Biochemist: A phenylalanine sits on a strand of this target, right after a glycine, offering an aromatic ring beside open backbone. The protein is a bacterial FAS1-like dehydratase domain-containing protein, and its partner is a 78-residue minibinder.

Target: MRNQVRARHSLDGGVGDSSERGIVRGGVVALISIDRKWIGQEFDVAEFKVSEKGILAFARACGETEPRFTDPSHPDFQAPPTFTSKYVSRRILPEAFPDLGARGFDAGKTVEVLGPLRPNDTLTARSKIADIYEKTGRSGPMIFIVHRMEFFNQDGQPVSIVDWRLVRQPDPE

Starting binder: EGYFVQIVPRHTPEGIVEFNLQPPPDITPEEFLDMIENNEPVEATDLATGKRYRLTLRLREAPDGELEIEVLKAEELP

The predicted pose of the binder on its target:
């Protein structure tokens, strides 16, 4: 799996204080508490230039056949719906975000399309933590950290929202 | 409307390539993960080729302690 996120999620092992209760990290993995103050805080801003060549390369890689994604002379030529999923922010998590260990993986991206994206558009992508939640999986608890990138074009219009689910699994005892 | 995409490595005799999987639109990321953990067959389109597959995936621990999604079986659909 080519996903640079996993290598960048190993932050130092700071313990985050939580409004629920502080959790002592020494040897106990049954409960992890992450301060929910991170939710909603913007932590990265990046800019991307959209090119005709980039759109065509992405459409080819996705097997697109509709002329509006494959033919630059089409009057409604534009990027395919999932185009923005290719972009990665400079920071994956806030600088002081707690280190949850190495056991983790990329649980994919969802893309919500809000408007068309065309050649020569310039995107501003704003990253924040959209949610932090826990679910119990087959092999134990999993912590989901949702990295949301909100994309805006040069006119300030929203183009898409990409939610990237980063999962960490506490070390078992 | 939303789209879910999951990148998963595929081992071939020529090397490692990536599936760029898009499951049916009514499958949430959490449901997809449940299917992976239970080794349930999942249908998805590989966006890199446009081909449809029935896949069995698993979540496994690599020697370095990281987790990865591994392809156990991939059957191309008509």
């Amino acid at each position: 799996m080519r996903n640079q996120v996993r290598a960048r999620h190993s932050l130092d092992g700071g313990v985050g204080d939580s409004s629920e209760r502080g959790i002592v990290r020494g040897g106990v993995v049954a409960l992890i508490s992450i301060d929910r103050k991170w939710i909603g805080q913007e932590f990265d801003v990046a800019e991307f230039k959209v090119s005709e060549k980039g759109i065509l390369a992405f459409a080819r890689a996705c097997g697109e056949t509709e002329p509006r994604f494959t033919d630059p002379s089409h009057p409604d030529f534009q990027a395919p719906p999932t185009f923005t999923s290719k972009y990665v922010s400079r920071r994956i998590l806030p600088e002081a975000f707690p280190d949850l260990g190495a056991r983790g993986f990329d649980a994919g991206k969802t893309v919500e399309v809000l408007g068309p994206l065309r050649p020569n558009d310039t995107l501003t992508a704003r990253s924040k933590i959209a949610d932090i939640y826990e679910k119990t999986g087959r092999s134990g608890p999993m912590i989901f950290i949702v990295h949301r990138m909100e994309f805006f074009n040069q006119d300030g219009q929203p183009v898409s929202i990409v939610d990237w689910r980063l999962v960490r699994q506490p070390d078992p005892e | 409307e939303g789209y879910f995409v999951q990148i998963v490595p595929r081992h071939t005799p020529e090397g490692i390539v990536e599936f760029n999987l898009q499951p049916p639109p009514d499958i949430t990321p959490e449901e997809f993960l449940d299917m992976i953990e239970n080794n349930e067959p999942v249908e998805a389109t590989d966006l890199a080729t446009g081909k449809r597959y029935r896949l069995t995936l698993r979540l496994r621990e690599a020697p370095d302690g990281e987790l990865e999604i591994e392809v156990l079986k991939a059957e191309e659909l008509p």

Structural biologist: That is the target's F105. The structures and outcomes we discuss are all predictions, with no measured affinities behind them. Each step is compared with the incumbent, the best design so far.

Biochemist: What does Q6H+E61W do to the starting binder?

Structural biologist: It ranks far lower. The binder's Q6, on its first strand, hydrogen-bonds to the backbone of target D106 and G108, while binder E61 forms a salt bridge with target R103. Histidine has a different reach, and tryptophan has no charge. Either could matter, but the variant has no reliable placement to inspect.

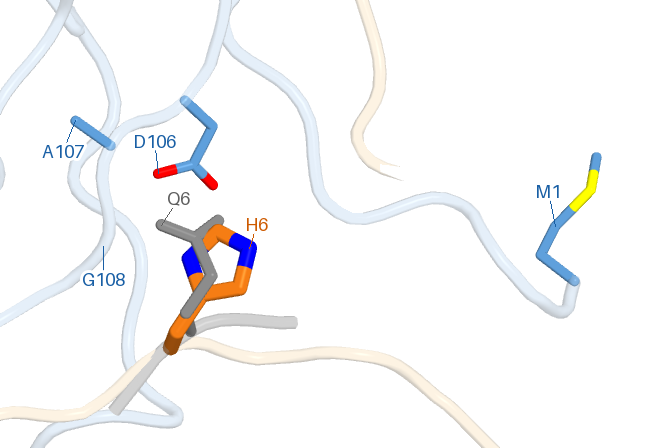
Q6H near target D106, A107 and G108, with the old side chain gray, the new one orange and target residues blue. Dashes in these pictures mark polar contacts in a single prediction; the text counts only contacts that most of the models share.

Biochemist: And N38L+E68R+I69L?

Structural biologist: That is much less likely to bind, by the model. Leucine cannot keep the hydrogen bond from the binder's helix residue N38 to target R138. On the binder's fifth strand, E68 has no lasting contact and I69 only grazes target F105 and D106. These modest contacts don't explain so large a drop.

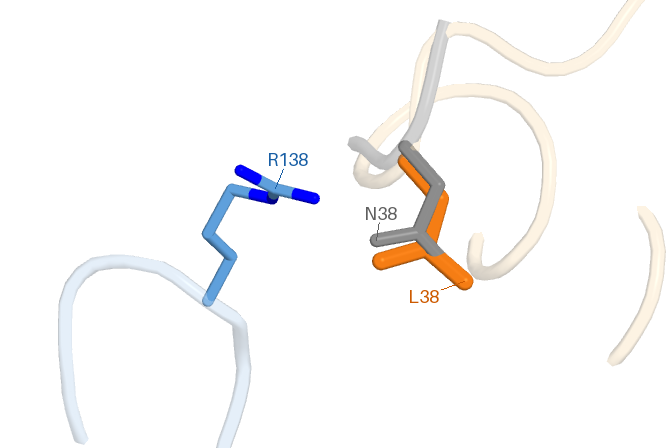
N38L beside target R138, with the variant overlaid on the incumbent's pose.

Biochemist: How about E18Q+L47I+E66Q?

Structural biologist: I expect a far weaker binder. The binder's loop residue L47 rests against target C62 and shares a backbone hydrogen bond with it, whereas E18 and E66 touch the target little if at all. Isoleucine branches closer to the backbone and might disturb that loop, though no swap is tested alone.

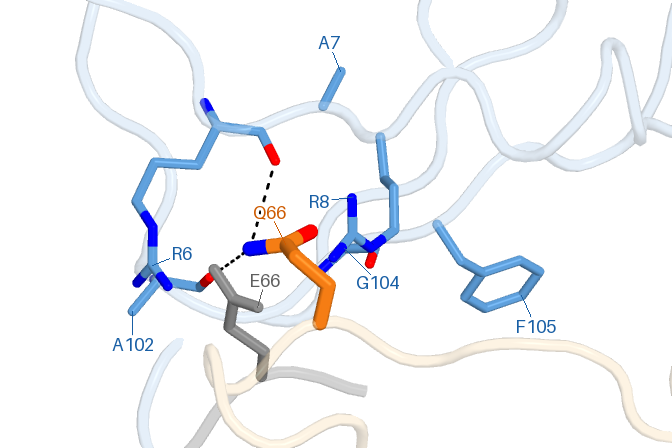
E66Q with target R6, A102, G104 and F105.

Biochemist: What comes of L59F+E61D+L67E?

Structural biologist: They are predicted to destabilize the complex severely. The binder's L59 and L67, on its fourth and fifth strands, both lie against target F105. Glutamate would put a charge in that greasy cluster, phenylalanine adds bulk, and the shorter aspartate may struggle to reach target R103.

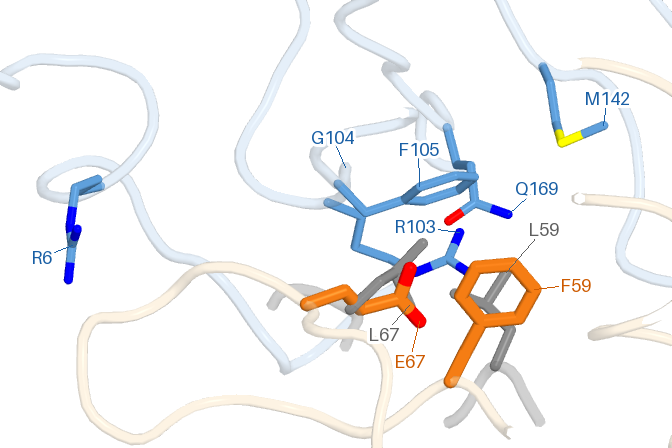
L67E and L59F around target R103, G104, F105 and Q169.

Biochemist: And L67V+E68D?

Structural biologist: The pair ranks far below the incumbent. Binder L67 touches target R103, G104, F105 and Q169, with a backbone hydrogen bond to G104. Valine stays hydrophobic but may be too short to fill that space. Binder E68 has no regular partner on the target, yet aspartate suits strands poorly and could share the blame.

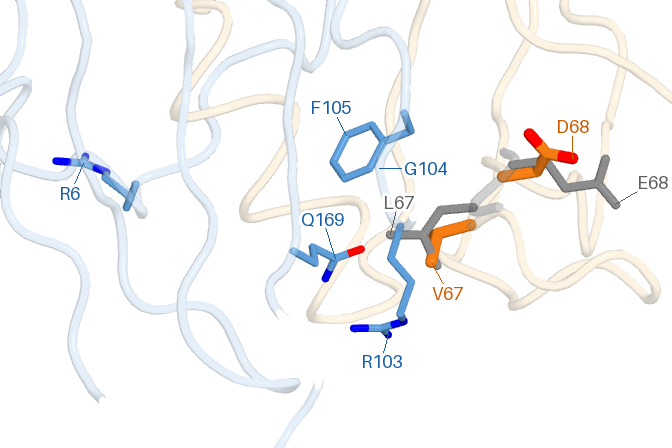
L67V and E68D near target R103, G104, F105 and Q169.

Biochemist: Where does F4N+E37Y land?

Structural biologist: It is predicted to weaken binding greatly. The binder's F4 lies over the target strand at G108, K109 and T110, where glycine leaves room for a ring that asparagine cannot replace. Binder E37, on the helix, hydrogen-bonds to the backbone of target R138, and tyrosine may fit that loop badly.

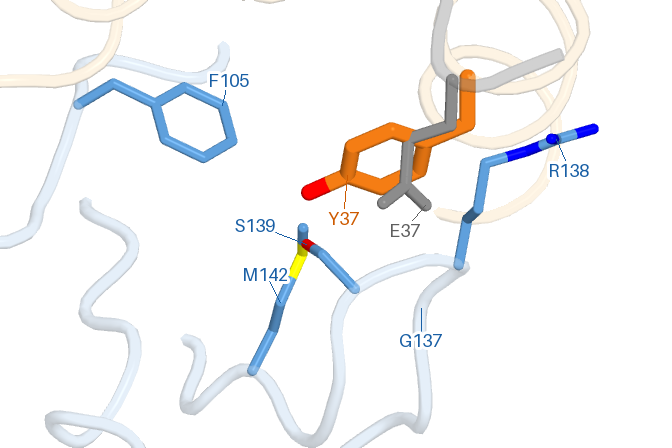
E37Y by target G137, R138 and S139, superimposed on the incumbent's pose.

Biochemist: What about E37D+N38K+A48D?

Structural biologist: Binding becomes much less likely, by the model. Aspartate keeps the charge of binder E37 but shortens its reach toward target R138, and lysine brings a positive charge near that arginine. The binder's loop residue A48, whose backbone bonds to target A61, also becomes charged. I can't separate these effects.

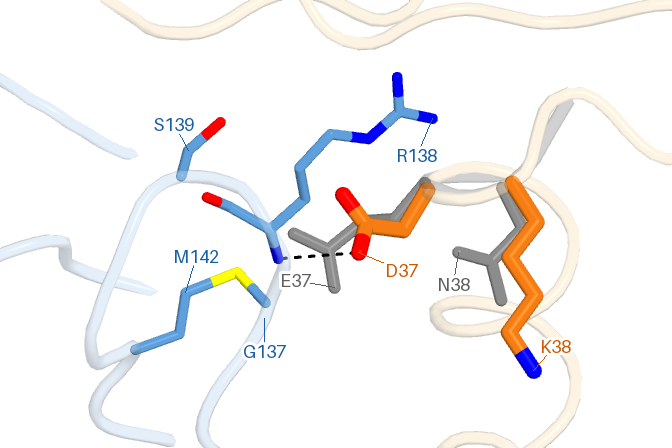
E37D and N38K beside target G137, R138 and S139.

Biochemist: What happens with E37P+L47I?

Structural biologist: This ranks far lower. Proline lacks both the carboxylate of binder E37 and a backbone NH, so it may distort the helix where it meets target R138. L47I again alters the binder loop at target C62, but again has company, so its own cost stays unknown.

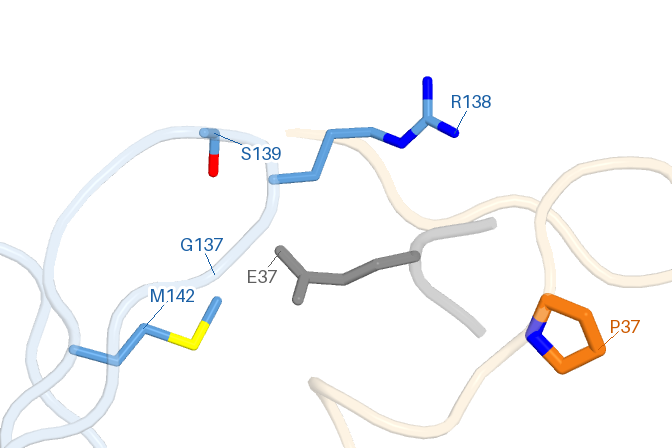
E37P near target G137, R138 and S139, shown on the incumbent's pose.

Biochemist: And F4Y+E37G?

Structural biologist: The prediction is a much weaker binder. Tyrosine only adds a hydroxyl to the binder's ring over target G108. Glycine removes the side chain that meets target G137 and R138, and tends to loosen helices. I suspect E37G more, without a dependable structure to confirm it.

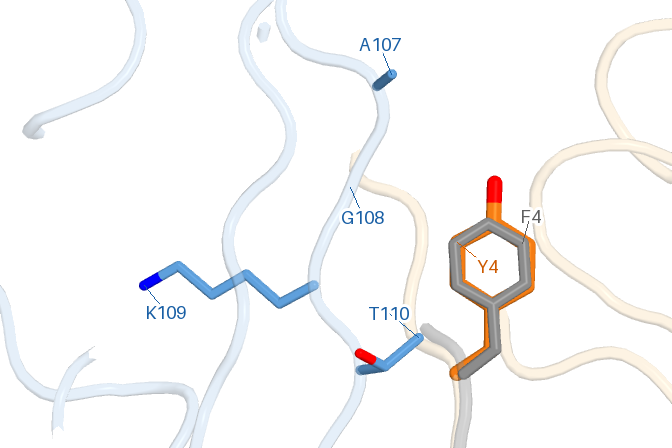
F4Y over target A107, G108, K109 and T110.

Biochemist: How does F4K+P29D+G50N fare?

Structural biologist: It is predicted to destabilize the complex greatly. Lysine replaces the binder's flat ring with a flexible, charged chain near target K109. Binder P29, on the helix, leans on target R165; aspartate could pair with that arginine, but any benefit is hidden here. Binder G50 only skims target C62 and G63.

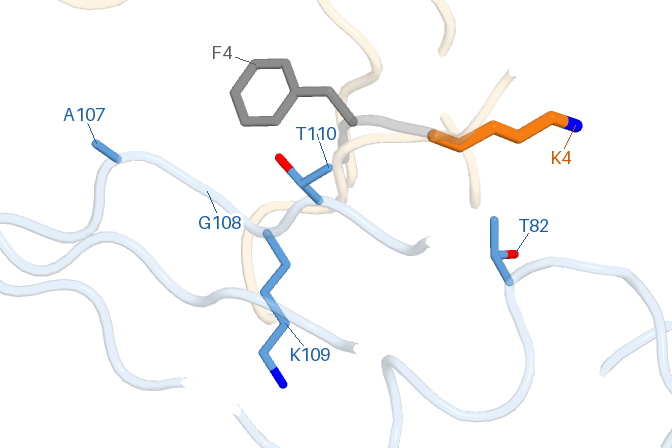
F4K with target A107, G108, K109 and T110.

Biochemist: What does L59Y+L67W give?

Structural biologist: It ranks lower, though less drastically. Both new rings touch target F105, and binder W67 keeps the backbone bond to target G104 but loses target Q169. The binder shifts: its L33 leaves target M142, its E37 leaves target G137, and its E61 loses the salt bridge to target R103. The extra bulk seems to be accommodated at the neighbors' expense.

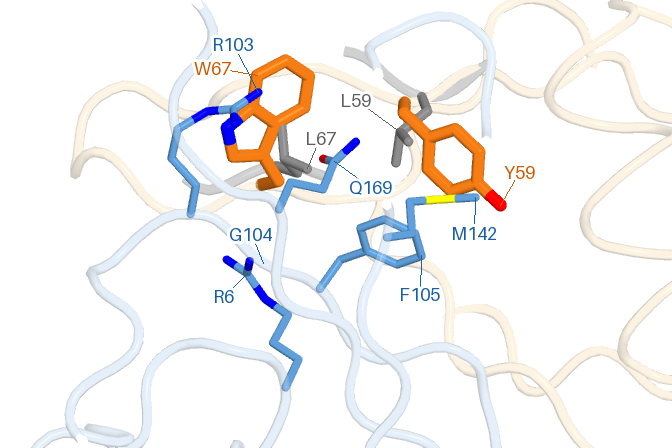
L67W and L59Y around target R103, G104, F105 and Q169.

Biochemist: And E1R+N38D?

Structural biologist: The rank is essentially unchanged, so the incumbent stays. Binder D38 turns a hydrogen bond with target R138 into a salt bridge. At the binder's tip, E1 brushes target V111, E112 and V113, while arginine there finds no stable contact. The swaps may offset each other, or both may matter little.

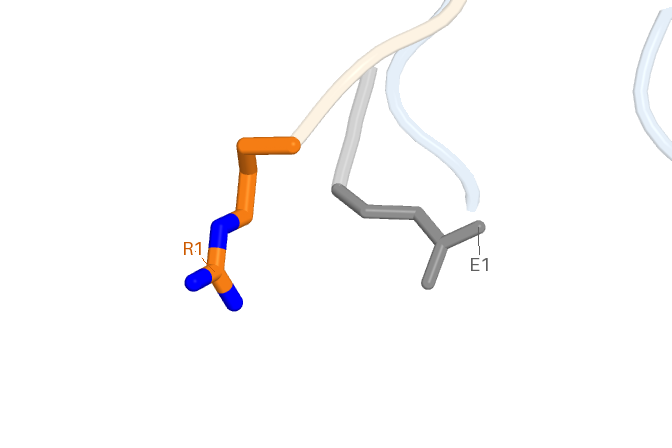
E1R, with no target residue close enough to be drawn.

Biochemist: What about Y3F+E37F?

Structural biologist: Together they are predicted to weaken binding sharply. The binder's Y3, on its first strand, nestles against target P81, T82 and V113, with a backbone bond to target V111. Phenylalanine keeps that ring, minus the hydroxyl. Replacing binder E37 with it removes a side chain able to hydrogen-bond to the target loop, which seems the harsher change.

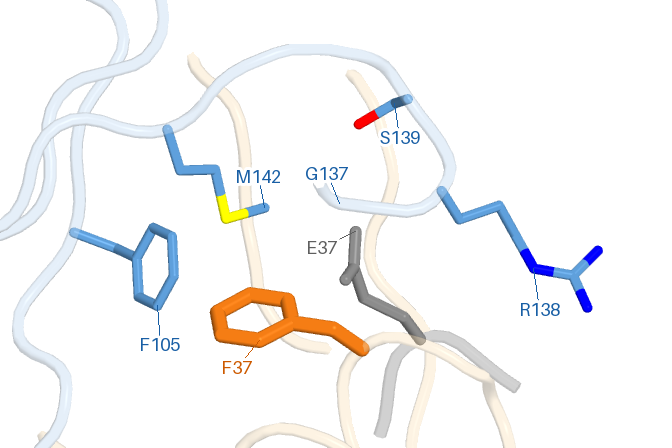
E37F near target G137, R138 and S139, overlaid on the incumbent's pose.

Biochemist: How does Q6F+L47K+E66A compare?

Structural biologist: It is far less likely to bind, by the model. Phenylalanine cannot make the side-chain hydrogen bonds that binder Q6 offers the target's backbone at D106 and G108. Lysine puts a charge where leucine covers target C62, and alanine trims a marginal contact. The first two look more suspect.

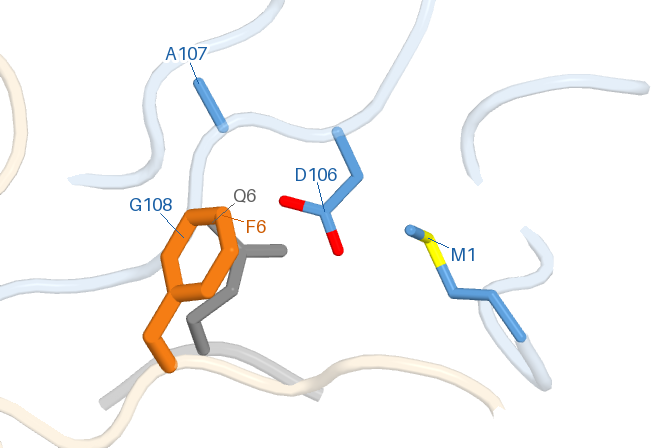
Q6F beside target D106, A107 and G108, placed on the incumbent's pose.

Biochemist: And Y3M+V5D+G65P?

Structural biologist: That ranks well below the incumbent, a large drop. The binder's Y3 and V5 pair through their backbones with target V111 and K109, and both side chains touch target T82. Losing the ring and adding an aspartate could undo this strand pairing. Proline also constrains the binder's backbone at G65, which just grazes target A102 and R103.

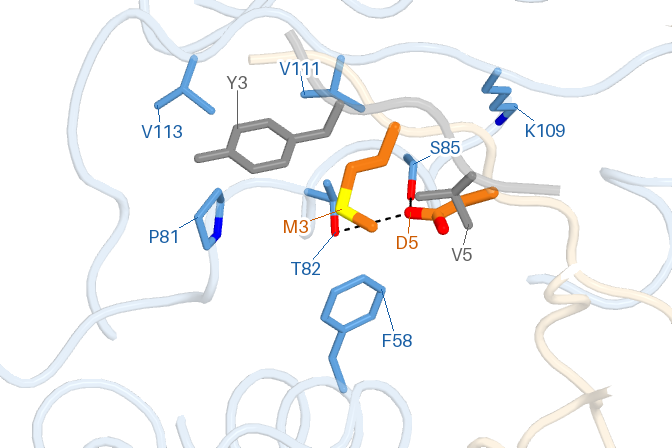
V5D and Y3M near target P81, T82, K109, V111 and V113.

Biochemist: What follows from L33P+E37N+E68Q?

Structural biologist: We should expect a far weaker binder. The binder's L33 reaches from its helix into a hydrophobic patch of target F105, M142 and F144. Proline would probably both vacate the patch and kink the helix. Binder E37 also loses length and charge, while E68 has no consistent contact to lose.

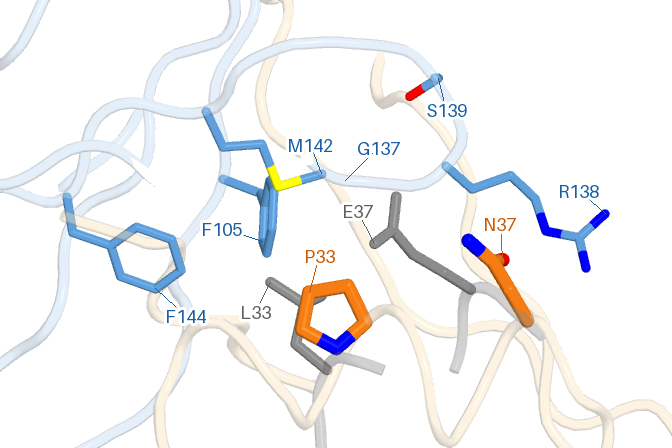
E37N and L33P with target F105, R138, M142 and F144, superimposed on the incumbent's pose.

Biochemist: What does R10Q+E66S do?

Structural biologist: It is predicted to strengthen binding and becomes the incumbent, carrying both swaps forward. Binder position 10, on the first strand, has no persistent target contact before or after. Binder S66 brushes target A102 and G104, just as the glutamate does. The contacts don't explain the gain, and neither swap can claim it alone.

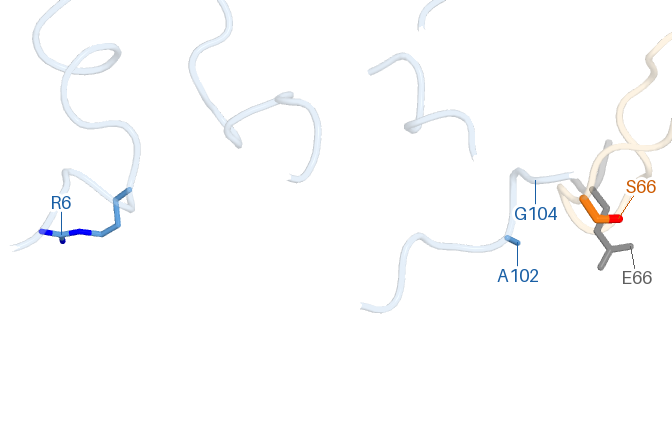
E66S near target R6, A102 and G104.

Biochemist: And G2R+I7V+N38R on that design?

Structural biologist: It ranks higher, and all three swaps are kept. The binder's G2 only skims target V111, whereas arginine lies against target E112, an opposite charge, though also near the positive target R165. Binder N38 hardly touches target R138 in the incumbent, but arginine rests against it despite their like charges. Binder position 7 stays without a steady contact. Added contact surface may help, but no swap is isolated.

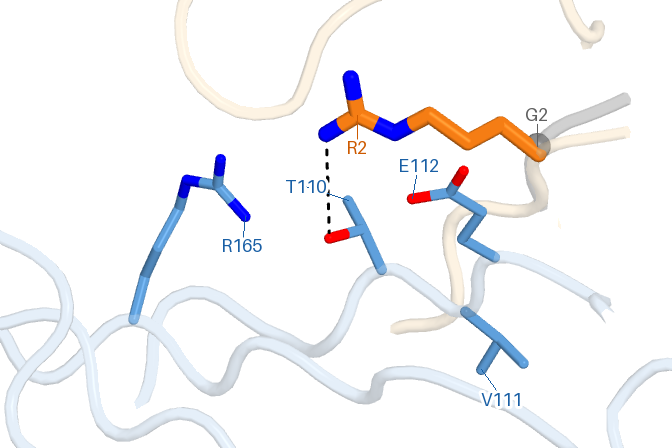
G2R with target T110, V111, E112 and R165.

Biochemist: Which design is best overall?

Structural biologist: This one, with G2R+I7V+R10Q+N38R+E66S. It ranks far higher than the start, and its interface is predicted with confidence.

Final binder: ERYFVQVVPQHTPEGIVEFNLQPPPDITPEEFLDMIERNEPVEATDLATGKRYRLTLRLREAPDGSLEIEVLKAEELP

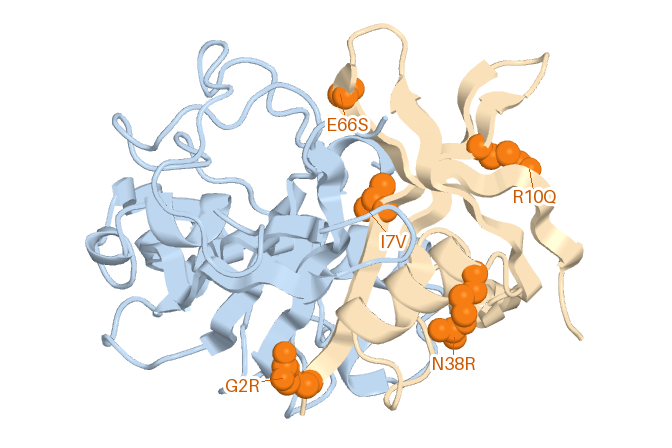
The whole final complex, with the target pale blue, the binder pale orange and side chains that differ from the start as orange spheres.

Biochemist: So what does this target want from a binder?

Structural biologist: The predictions favor a binder strand paired with target K109, V111 and V113. Along it, the best design keeps aromatic Y3 and F4, a compact hydrophobic V5, and Q6 to hydrogen-bond with the target's backbone. They also favor leucine-sized side chains at binder positions 33, 59 and 67 around target F105.

Around that core, the favored design keeps binder E61 for target R103, E37 for the target loop at R138 and S139, and L47 against target C62. Its helix also brings P29 and E30 to target R165. The binder's rim looks more adaptable: position 38 accommodates aspartate or arginine, and the gains come with swaps at lightly engaged positions.

Biochemist: And what should a designer avoid?

Structural biologist: The predictions disfavor charge, shrinkage or extra bulk around target F105, prolines inside the contacting helix, and disruption of the paired strand. Every variant replacing binder E37 ranks far lower. Since swaps always come in groups, these preferences are inferences, but they point toward preserving the hydrophobic core and backbone hydrogen bonds while varying the edges.